# Nanobody mutations at a helical site on Micromonospora flavin reductase

Target, flavin reductase from Micromonospora (possibly a single domain): MSSGPVEHVASRPTWRCRACGTAWPCSPAKLRLLAEYRENLPNLMVYLVTLREEAAEQLAGLGGSEPPTDLHRRFTDWVPARPR

Starting binder, a 125-residue nanobody (VHH): QVQLVETGGGLVQTGGSLRLSCKASGRGLRFYAIGWFRQAPGKERDFVAKIVWIVGITTYADSVKGRFTISRDNASNMVYLLMNNLKPEDTAVYYCAAQDLRYHPPGNDDNFAYWGQGTQVTVSS

Folding the sequences together gives this model.
Amino acid sequence: MSSGPVEHVASRPTWRCRACGTAWPCSPAKLRLLAEYRENLPNLMVYLVTLREEAAEQLAGLGGSEPPTDLHRRFTDWVPARPR
Amino acid sequence: QVQLVETGGGLVQTGGSLRLSCKASGRGLRFYAIGWFRQAPGKERDFVAKIVWIVGITTYADSVKGRFTISRDNASNMVYLLMNNLKPEDTAVYYCAAQDLRYHPPGNDDNFAYWGQGTQVTVSS
């Protein structure tokens, strides 16, 4: 039985969004995560730091010689200090 | 698979201190949260404290804040629970547990899938 729309989740090892194909987290994923964690942004940060480290390892394996830069901005720096 | 072994339990007087140790082994430990839980006879297992391995962020149950400290040593793969100012109500079997944060996002403490055997802590009056 097919389910509803494809979720905006990361594919491994490329870390592109399965629904829209852009670098994960995409804008819809960011909005979903902020809504899901609005009462607990510290837990969202723990989750995103964990995923950033997984992504850093996997993306370096794809590139061969050096890991991608700026994963802090991509994974964590968009999270506000306070819920909205 | 992650394997956990607790040590350091024992008998201590009210007001005393004790340090529990949890030796963790397995692949990808850096992606885990390691926690301590406790269970007194006839009671449900209660959360005590947890530490997110990769960043060192800690969380404590309200009943132990200011008295207990969780920490980790990356070189030895040890997680410690330093328990100060112990009270009789801290008497319990203490368990070390592990949660893989890649597959069980934080916000649900029931996602701890790996458990040690437990170590008895008894606090006398």
């Amino acid at each position: 039985m097919s389910s509803g729309p494809v979720e905006h989740v990361a594919s491994r090892p490329t870390w592109r969004c399965r629904a829209c194909g852009t670098a994960w987290p995409c804008s819809p994923a960011k909005l979903r995560l902020l809504a899901e964690y609005r009462e607990n942004l510290p837990n969202l940060m723990v989750y995103l730091v964990t995923l950033r480290e997984e992504a850093a390892e996997q993306l370096a394996g794809l590139g061969g010689s050096e890991p991608p830069t700026d994963l802090h901005r991509r994974f964590t720096d968009w999270v506000p200090a306070r819920p909205r | 698979q992650v394997q956990l072994v607790e040590t350091g339990g024992g008998l201590v007087q009210t007001g005393g201190s004790l340090r529990l140790s949890c030796k963790a082994s397995g692949r990808g430990l850096r992606f885990y949260a390691i926690g301590w839980f406790r269970q007194a006879p006839g009671k449900e297992r209660d959360f005590v404290a947890k530490i997110v391995w990769i960043v060192g962020i800690t969380t404590y149950a309200d009943s132990v804040k200011g008295r207990f400290t969780i920490s980790r040593d990356n070189a030895s793969n040890m997680v410690y629970l330093l328990m100060n100012n112990l009270k009789p109500e801290d008497t319990a079997v203490y368990y070390c547990a592990a949660q893989d944060l890649r597959y069980h996002p934080p916000g649900n403490d029931d996602n701890f899938a790996y458990w040690g055997q437990g170590t008895q802590v008894t606090v006398s009056s």

The site is helical, with a largely nonpolar patch around target V46, Y47, V49 and T50 beside an acidic cluster of E53, E54 and E57. In the binder's CDR1 loop, R30 forms a salt bridge with target E57, and F31 lies across T50, E53 and E54. In CDR2, binder V52 and I57 meet target V46, while I54 and V55 meet E53 and V49 respectively. In CDR3, binder L101, R102 and P105 rest on target T50, E54 and Y47 respectively, and P106 contacts N43, V46 and Y47.

Numbering is sequential along each chain and follows no antibody scheme. All structures and binding effects described here are computed, and none has been measured. Each variant is built on and compared with the working design, the best so far, which is initially the starting binder.

## CDR3 and the loops facing the acidic cluster

Predicted affinity decreases following R to L at position 102, P to L at position 105 and G to A at position 107. The variant has no reliable pose, so its contacts are unknown. Losing the charge near target E54 or the rigid proline against Y47 could contribute, as could adding a methyl group where binder G107 grazes target N43.

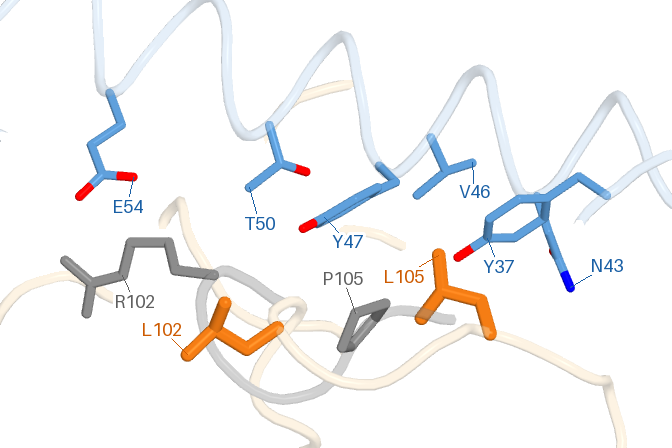
R to L at position 102 and P to L at position 105 are overlaid on the earlier pose near target Y47 and E54, with old side chains gray, new ones orange and target residues blue. These views use one predicted model apiece and draw its polar contacts as dashes; the text counts only contacts that most of the models share.

Combining I to L at position 54 with R to Y at position 102 is expected to weaken binding greatly. The original residues lie against target E53 and E54, and their replacements cannot be placed with confidence. Tyrosine removes a positive charge and is the larger chemical change, but the two effects are not separated.

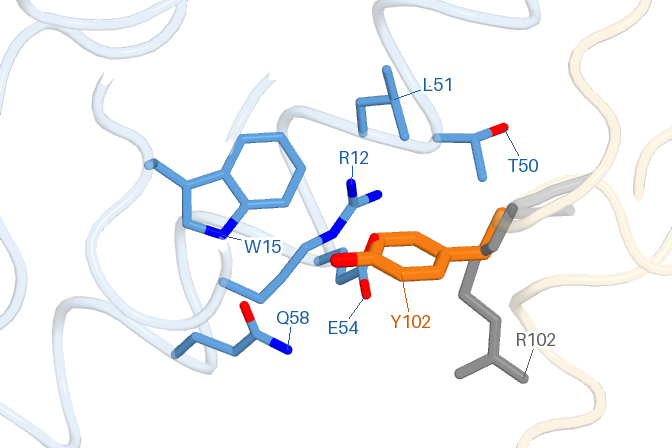
R to Y at position 102 is overlaid on the earlier pose near target T50, L51 and E54.

The computed verdict on F to T at position 31 with L to K at position 101 is a large loss. No dependable pose emerges. Threonine is probably too small to replace a ring spanning target T50, E53 and E54, while lysine brings a charge to a previously nonpolar contact with T50.

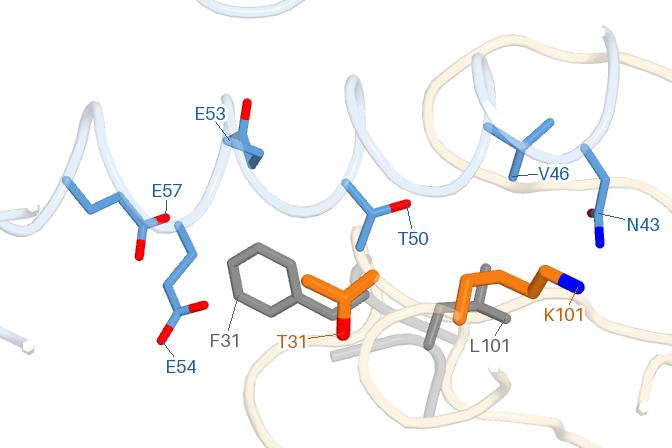
F to T at position 31 and L to K at position 101 are shown with target V46, T50, E53 and E54.

With R to K at position 30, R to N at position 102 and P to Y at position 105, modelled affinity falls sharply. The old residues contact target E57, E54 and Y47 respectively, and the new arrangement is uncertain. Lysine preserves a charge facing the acidic cluster whereas asparagine removes one, a possible source of the loss.

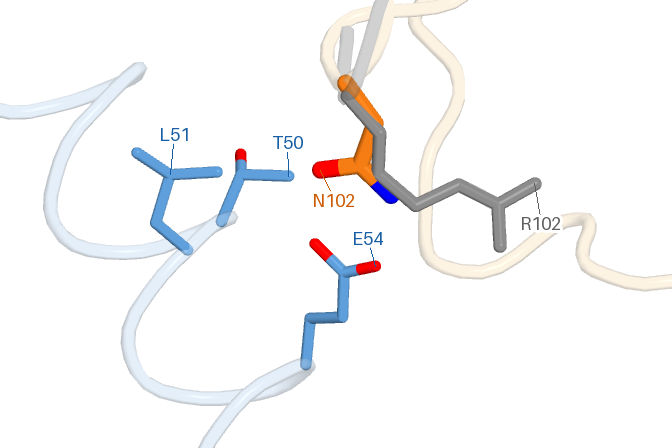
R to N at position 102 is overlaid on the earlier pose near target T50, L51 and E54.

On its own, R to W at position 102 is expected to weaken binding severely. This single mutation leaves the binder without a credible pose. A flexible, positive arginine plausibly suits the surroundings of target E54 better than a bulky, neutral ring.

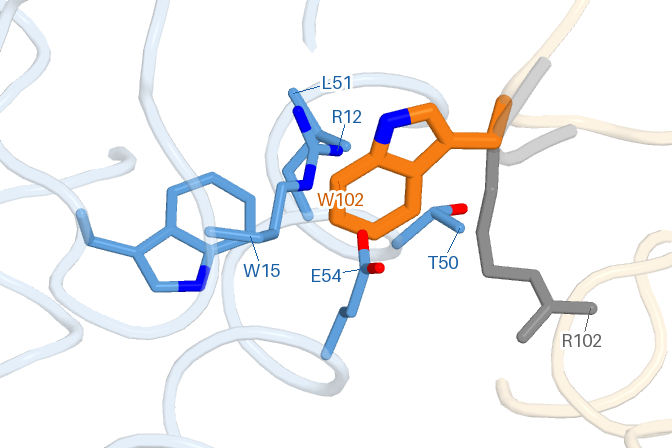
R to W at position 102 is overlaid on the earlier pose near target R12, W15, L51 and E54.

For L to Y at position 101 with R to K at position 102, the prediction is a large loss. The former contacts with target T50 and E54 give way to an unresolved interface. Retaining the charge is not enough here: lysine may be a poor substitute for arginine's broad guanidinium group, or tyrosine may crowd T50. The starting binder remains the working design.

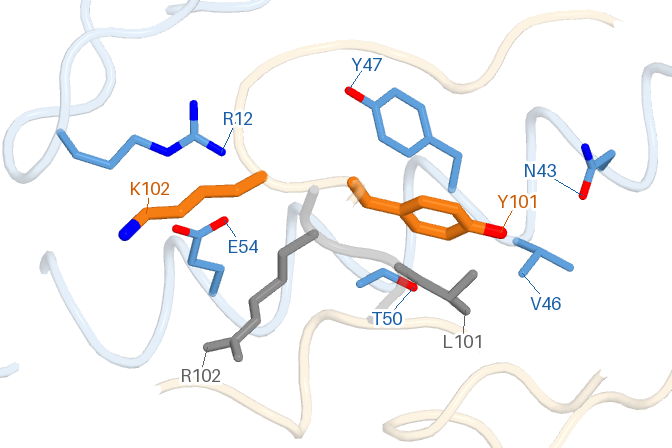
L to Y at position 101 and R to K at position 102 are shown with target Y47, T50 and E54.

## Packing along the helical face

Predicted affinity increases following I to F at position 57 and L to I at position 101. Binder F57 retains the contact with target V46 and reaches P42, while I101 retains T50 and adds Y47. Broader nonpolar packing probably helps, although neither mutation is tested alone. Both enter the working design.

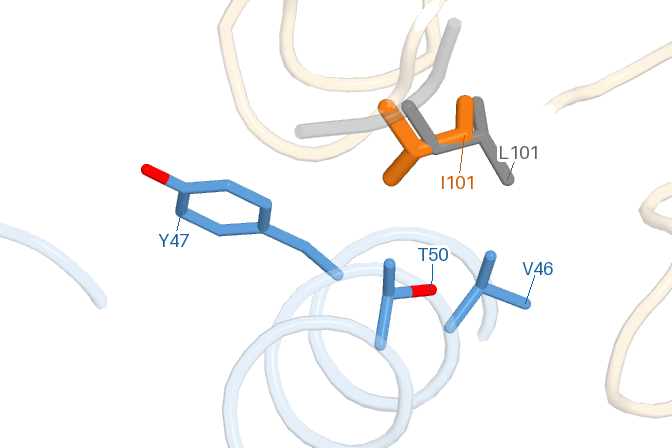
L to I at position 101 is shown with target V46, Y47 and T50.

Pairing F to K at position 31 with R to F at position 102 is expected to weaken binding greatly. Both original residues touch target E54, and binder F31 also covers T50 and E53. With ring and positive charge trading places, no trustworthy pose is found, suggesting that their placement matters more than the net charge.

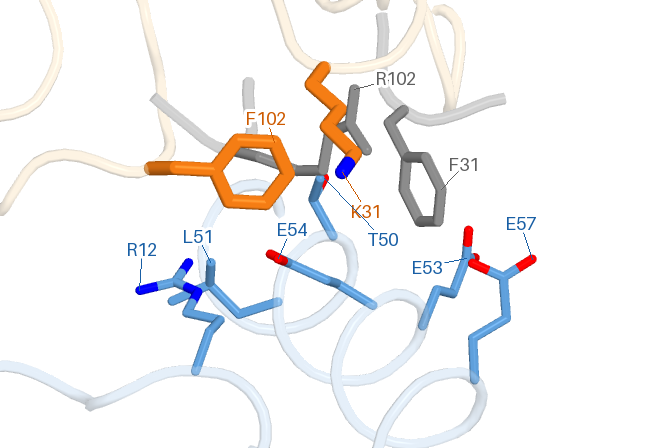
F to K at position 31 and R to F at position 102 are shown with target T50, E53, E54 and E57.

The computed verdict on P to T at position 106 is a loss. Proline sits against target N43, V46 and Y47, whereas threonine makes no persistent contact. Binder R102 gains target L51, but V55 loses V49. Proline, which may supply both packing and a useful loop shape, is retained.

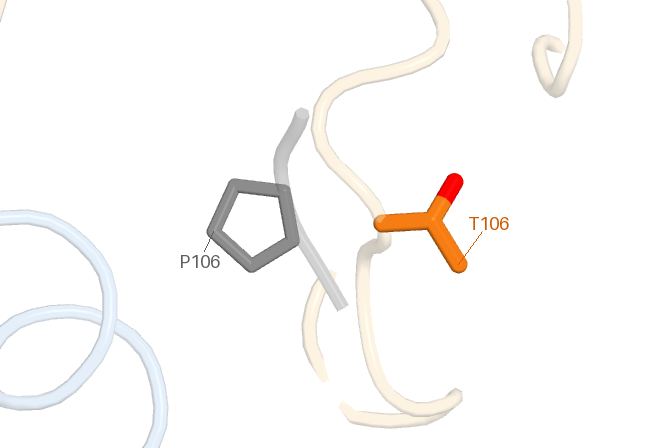
P to T at position 106 is shown with the old binder overlaid on the new pose and no target residue close enough to draw.

Modelled affinity rises with I to L at position 54 and P to Y at position 105. Binder L54 touches target V49 as well as E53. Binder Y105 keeps the contact with target Y47, adds N43 and V46, and forms a backbone hydrogen bond with Y37.

Elsewhere, binder H104 gains a hydrogen bond to target Y37, I101 reaches V46 and R102 reaches L51, while binder V55 and P106 lose V49 and N43 respectively. Both mutations are carried forward. Each appears earlier in a losing variant that also replaces R102, which points to that replacement as a likely cause, although the background differs too.

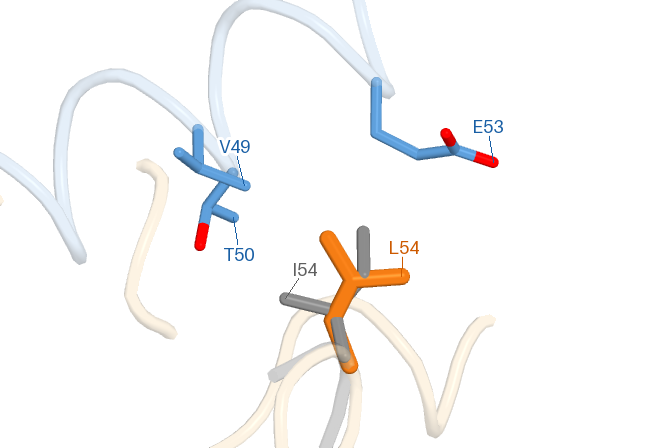
I to L at position 54 is shown with target V49, T50 and E53.

## CDR3 beside target Y37

The mutation Y to R at position 105 is expected to improve binding. Arginine only brushes target Y37, giving up the backbone hydrogen bond and the packing against N43, V46 and Y47. The contacts do not explain the gain. R105 joins the working design.

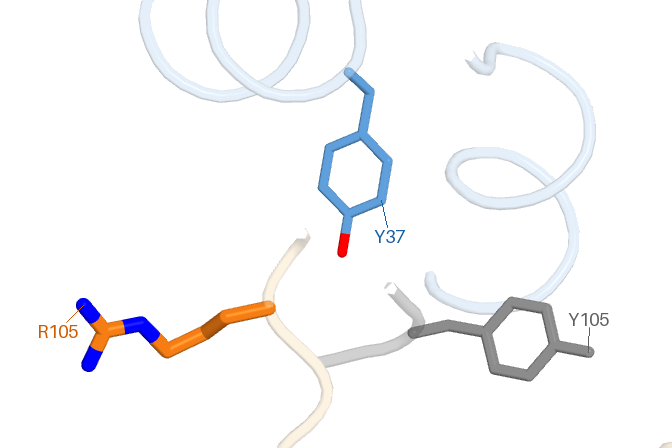
Y to R at position 105 is shown near target Y37, with the old binder overlaid on the new pose.

For H to G at position 104 with P to K at position 106, the prediction is a loss. Glycine holds none of histidine's contacts: a hydrogen bond to target Y37 and packing against Y37 and Y47. Binder P106, which now rests on target E36 and Y37, gives way to a lysine with a backbone hydrogen bond to Y37. This bond and a new salt bridge from binder R102 to target E54 apparently fail to compensate, and the variant is set aside.

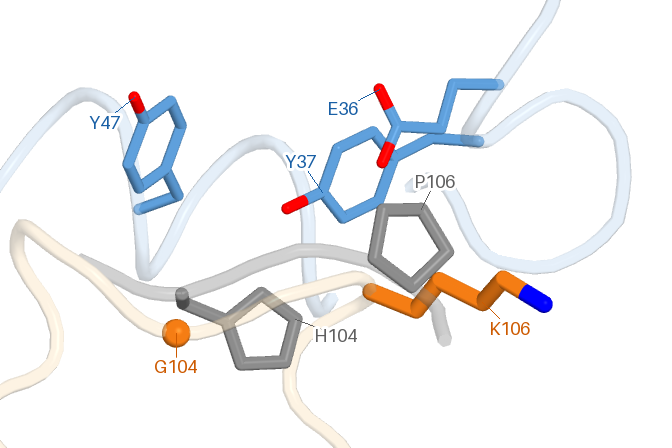
H to G at position 104 and P to K at position 106 are shown with target E36, Y37 and Y47.

## The CDR1 and CDR2 contacts

Predicted affinity is roughly maintained following R to K at position 30. Either residue lies against target E53 and forms salt bridges with E53 and E57, so a long, positive side chain seems sufficient. The working design keeps R30.

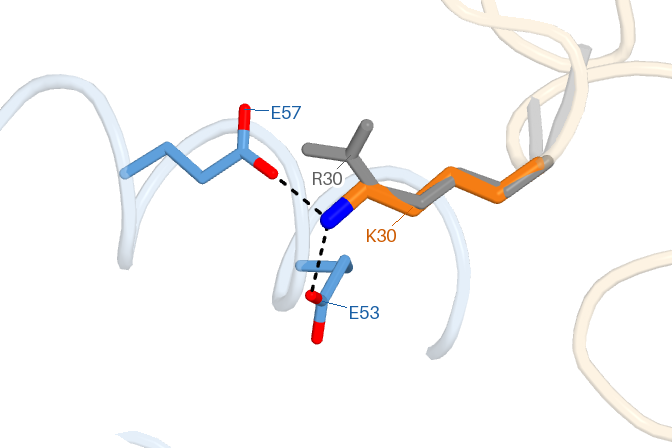
R to K at position 30 is shown with target E53 and E57.

The mutation F to Q at position 57 is expected to leave binding about as it is. The ring's packing against target P42 and V46 becomes glancing contact with P42, N43 and V46. An aromatic residue therefore appears dispensable in this background, though F57 stays.

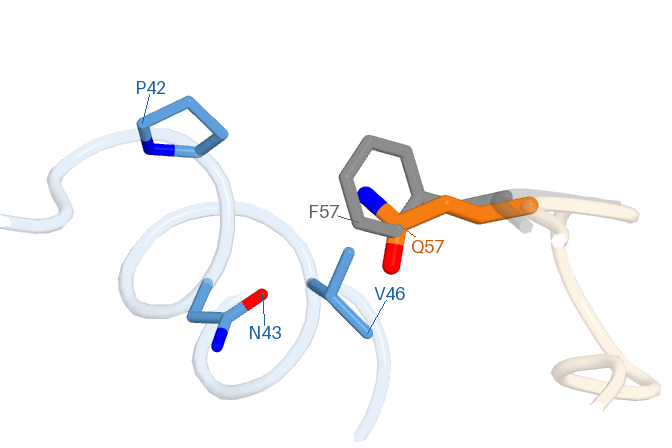
F to Q at position 57 is shown with target P42, N43 and V46.

The computed verdict on F to L at position 31, F to I at position 57 and H to G at position 104 is a large loss. The binder cannot be placed reliably once it lacks these rings, which respectively cover target T50, E53 and E54; P42 and V46; and Y37 and Y47. Since position 57 tolerates glutamine, the other two mutations are likelier causes, but neither is isolated.

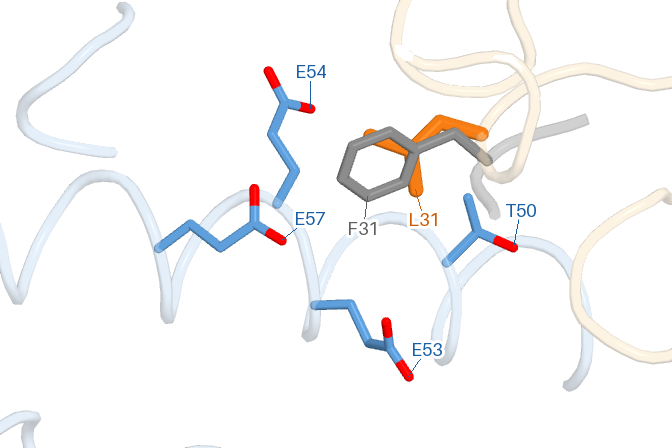
F to L at position 31 is shown with target T50, E53, E54 and E57.

## CDR3 positions 104 to 106

Modelled affinity decreases with P to K at position 106 alone. Lysine only skims target E36 and Y37, where proline sits closely, and binder H104 loses target Y47. The lost packing seems to outweigh a new salt bridge between binder R102 and target E54. The working design is unchanged.

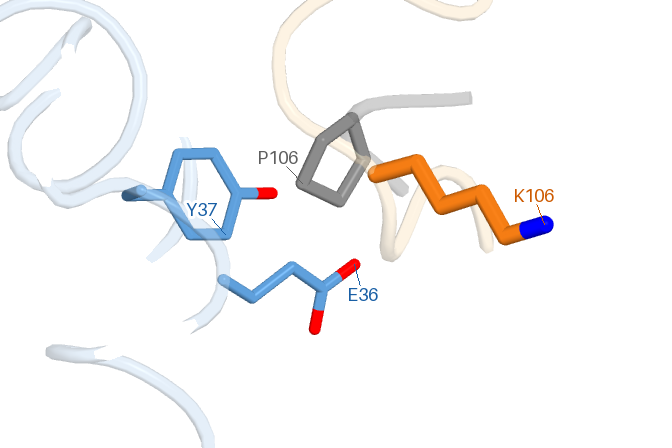
P to K at position 106 is shown with target E36 and Y37.

Together, H to G at position 104, R to Y at position 105 and P to K at position 106 are expected to improve binding. Glycine loses histidine's hydrogen bond and only grazes target Y37 and Y47. Tyrosine, however, replaces arginine's faint contact with a backbone hydrogen bond to target Y37 and packing against N43 and V46. Lysine gives up target E36, keeps Y37 and adds a backbone hydrogen bond to N43.

This variant differs from the losing G104 and K106 pair only at position 105, so tyrosine is favored over arginine here, reversing their order beside H104 and P106. A more flexible loop may let Y105 and K106 settle together. All three mutations are kept.

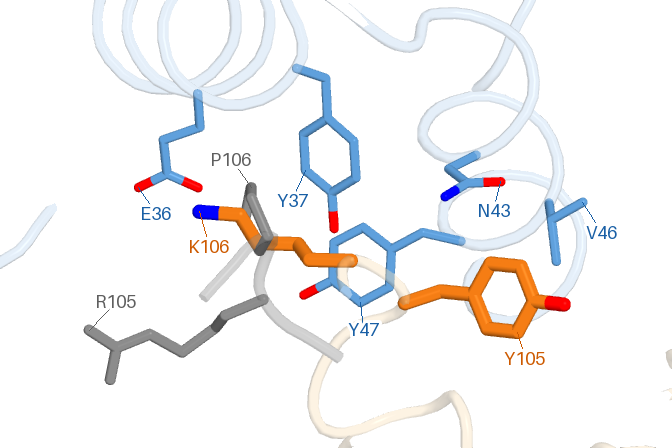
R to Y at position 105 and P to K at position 106 are shown with target E36, Y37, N43 and V46.

## The complete interface

This last variant is the best design overall. It carries L54, F57, I101, G104, Y105 and K106, has a confidently modelled interface, and is predicted to bind far better than the starting binder.

Final sequence: QVQLVETGGGLVQTGGSLRLSCKASGRGLRFYAIGWFRQAPGKERDFVAKIVWLVGFTTYADSVKGRFTISRDNASNMVYLLMNNLKPEDTAVYYCAAQDIRYGYKGNDDNFAYWGQGTQVTVSS

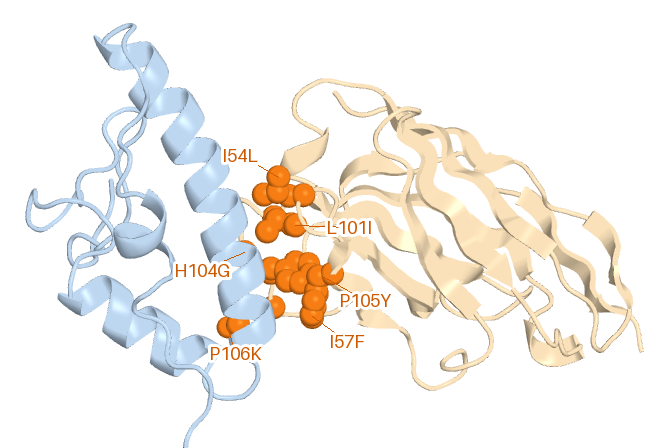
The whole final complex is shown with the target pale blue, the binder pale orange and side chains that differ from the start as orange spheres.

At the target's acidic cluster, the predictions favor a binder with arginine or lysine at position 30, phenylalanine at 31 and arginine at 102. Every variant replacing F31 or R102 fares worse, so both are best preserved, although only tryptophan at 102 is tested alone.

Over the nonpolar patch, the favored design places V52, L54, F57 and I101 against the target surface from P42 to T50. Position 57 also accepts glutamine, whereas lysine and tyrosine at 101 occur only in strongly disfavored combinations.

Near target Y37 and N43, the predictions favor G104, Y105 and K106 as a unit that combines packing with backbone hydrogen bonds. They argue against replacing P106 alone with threonine or lysine, and against judging any residue of this segment apart from its neighbors.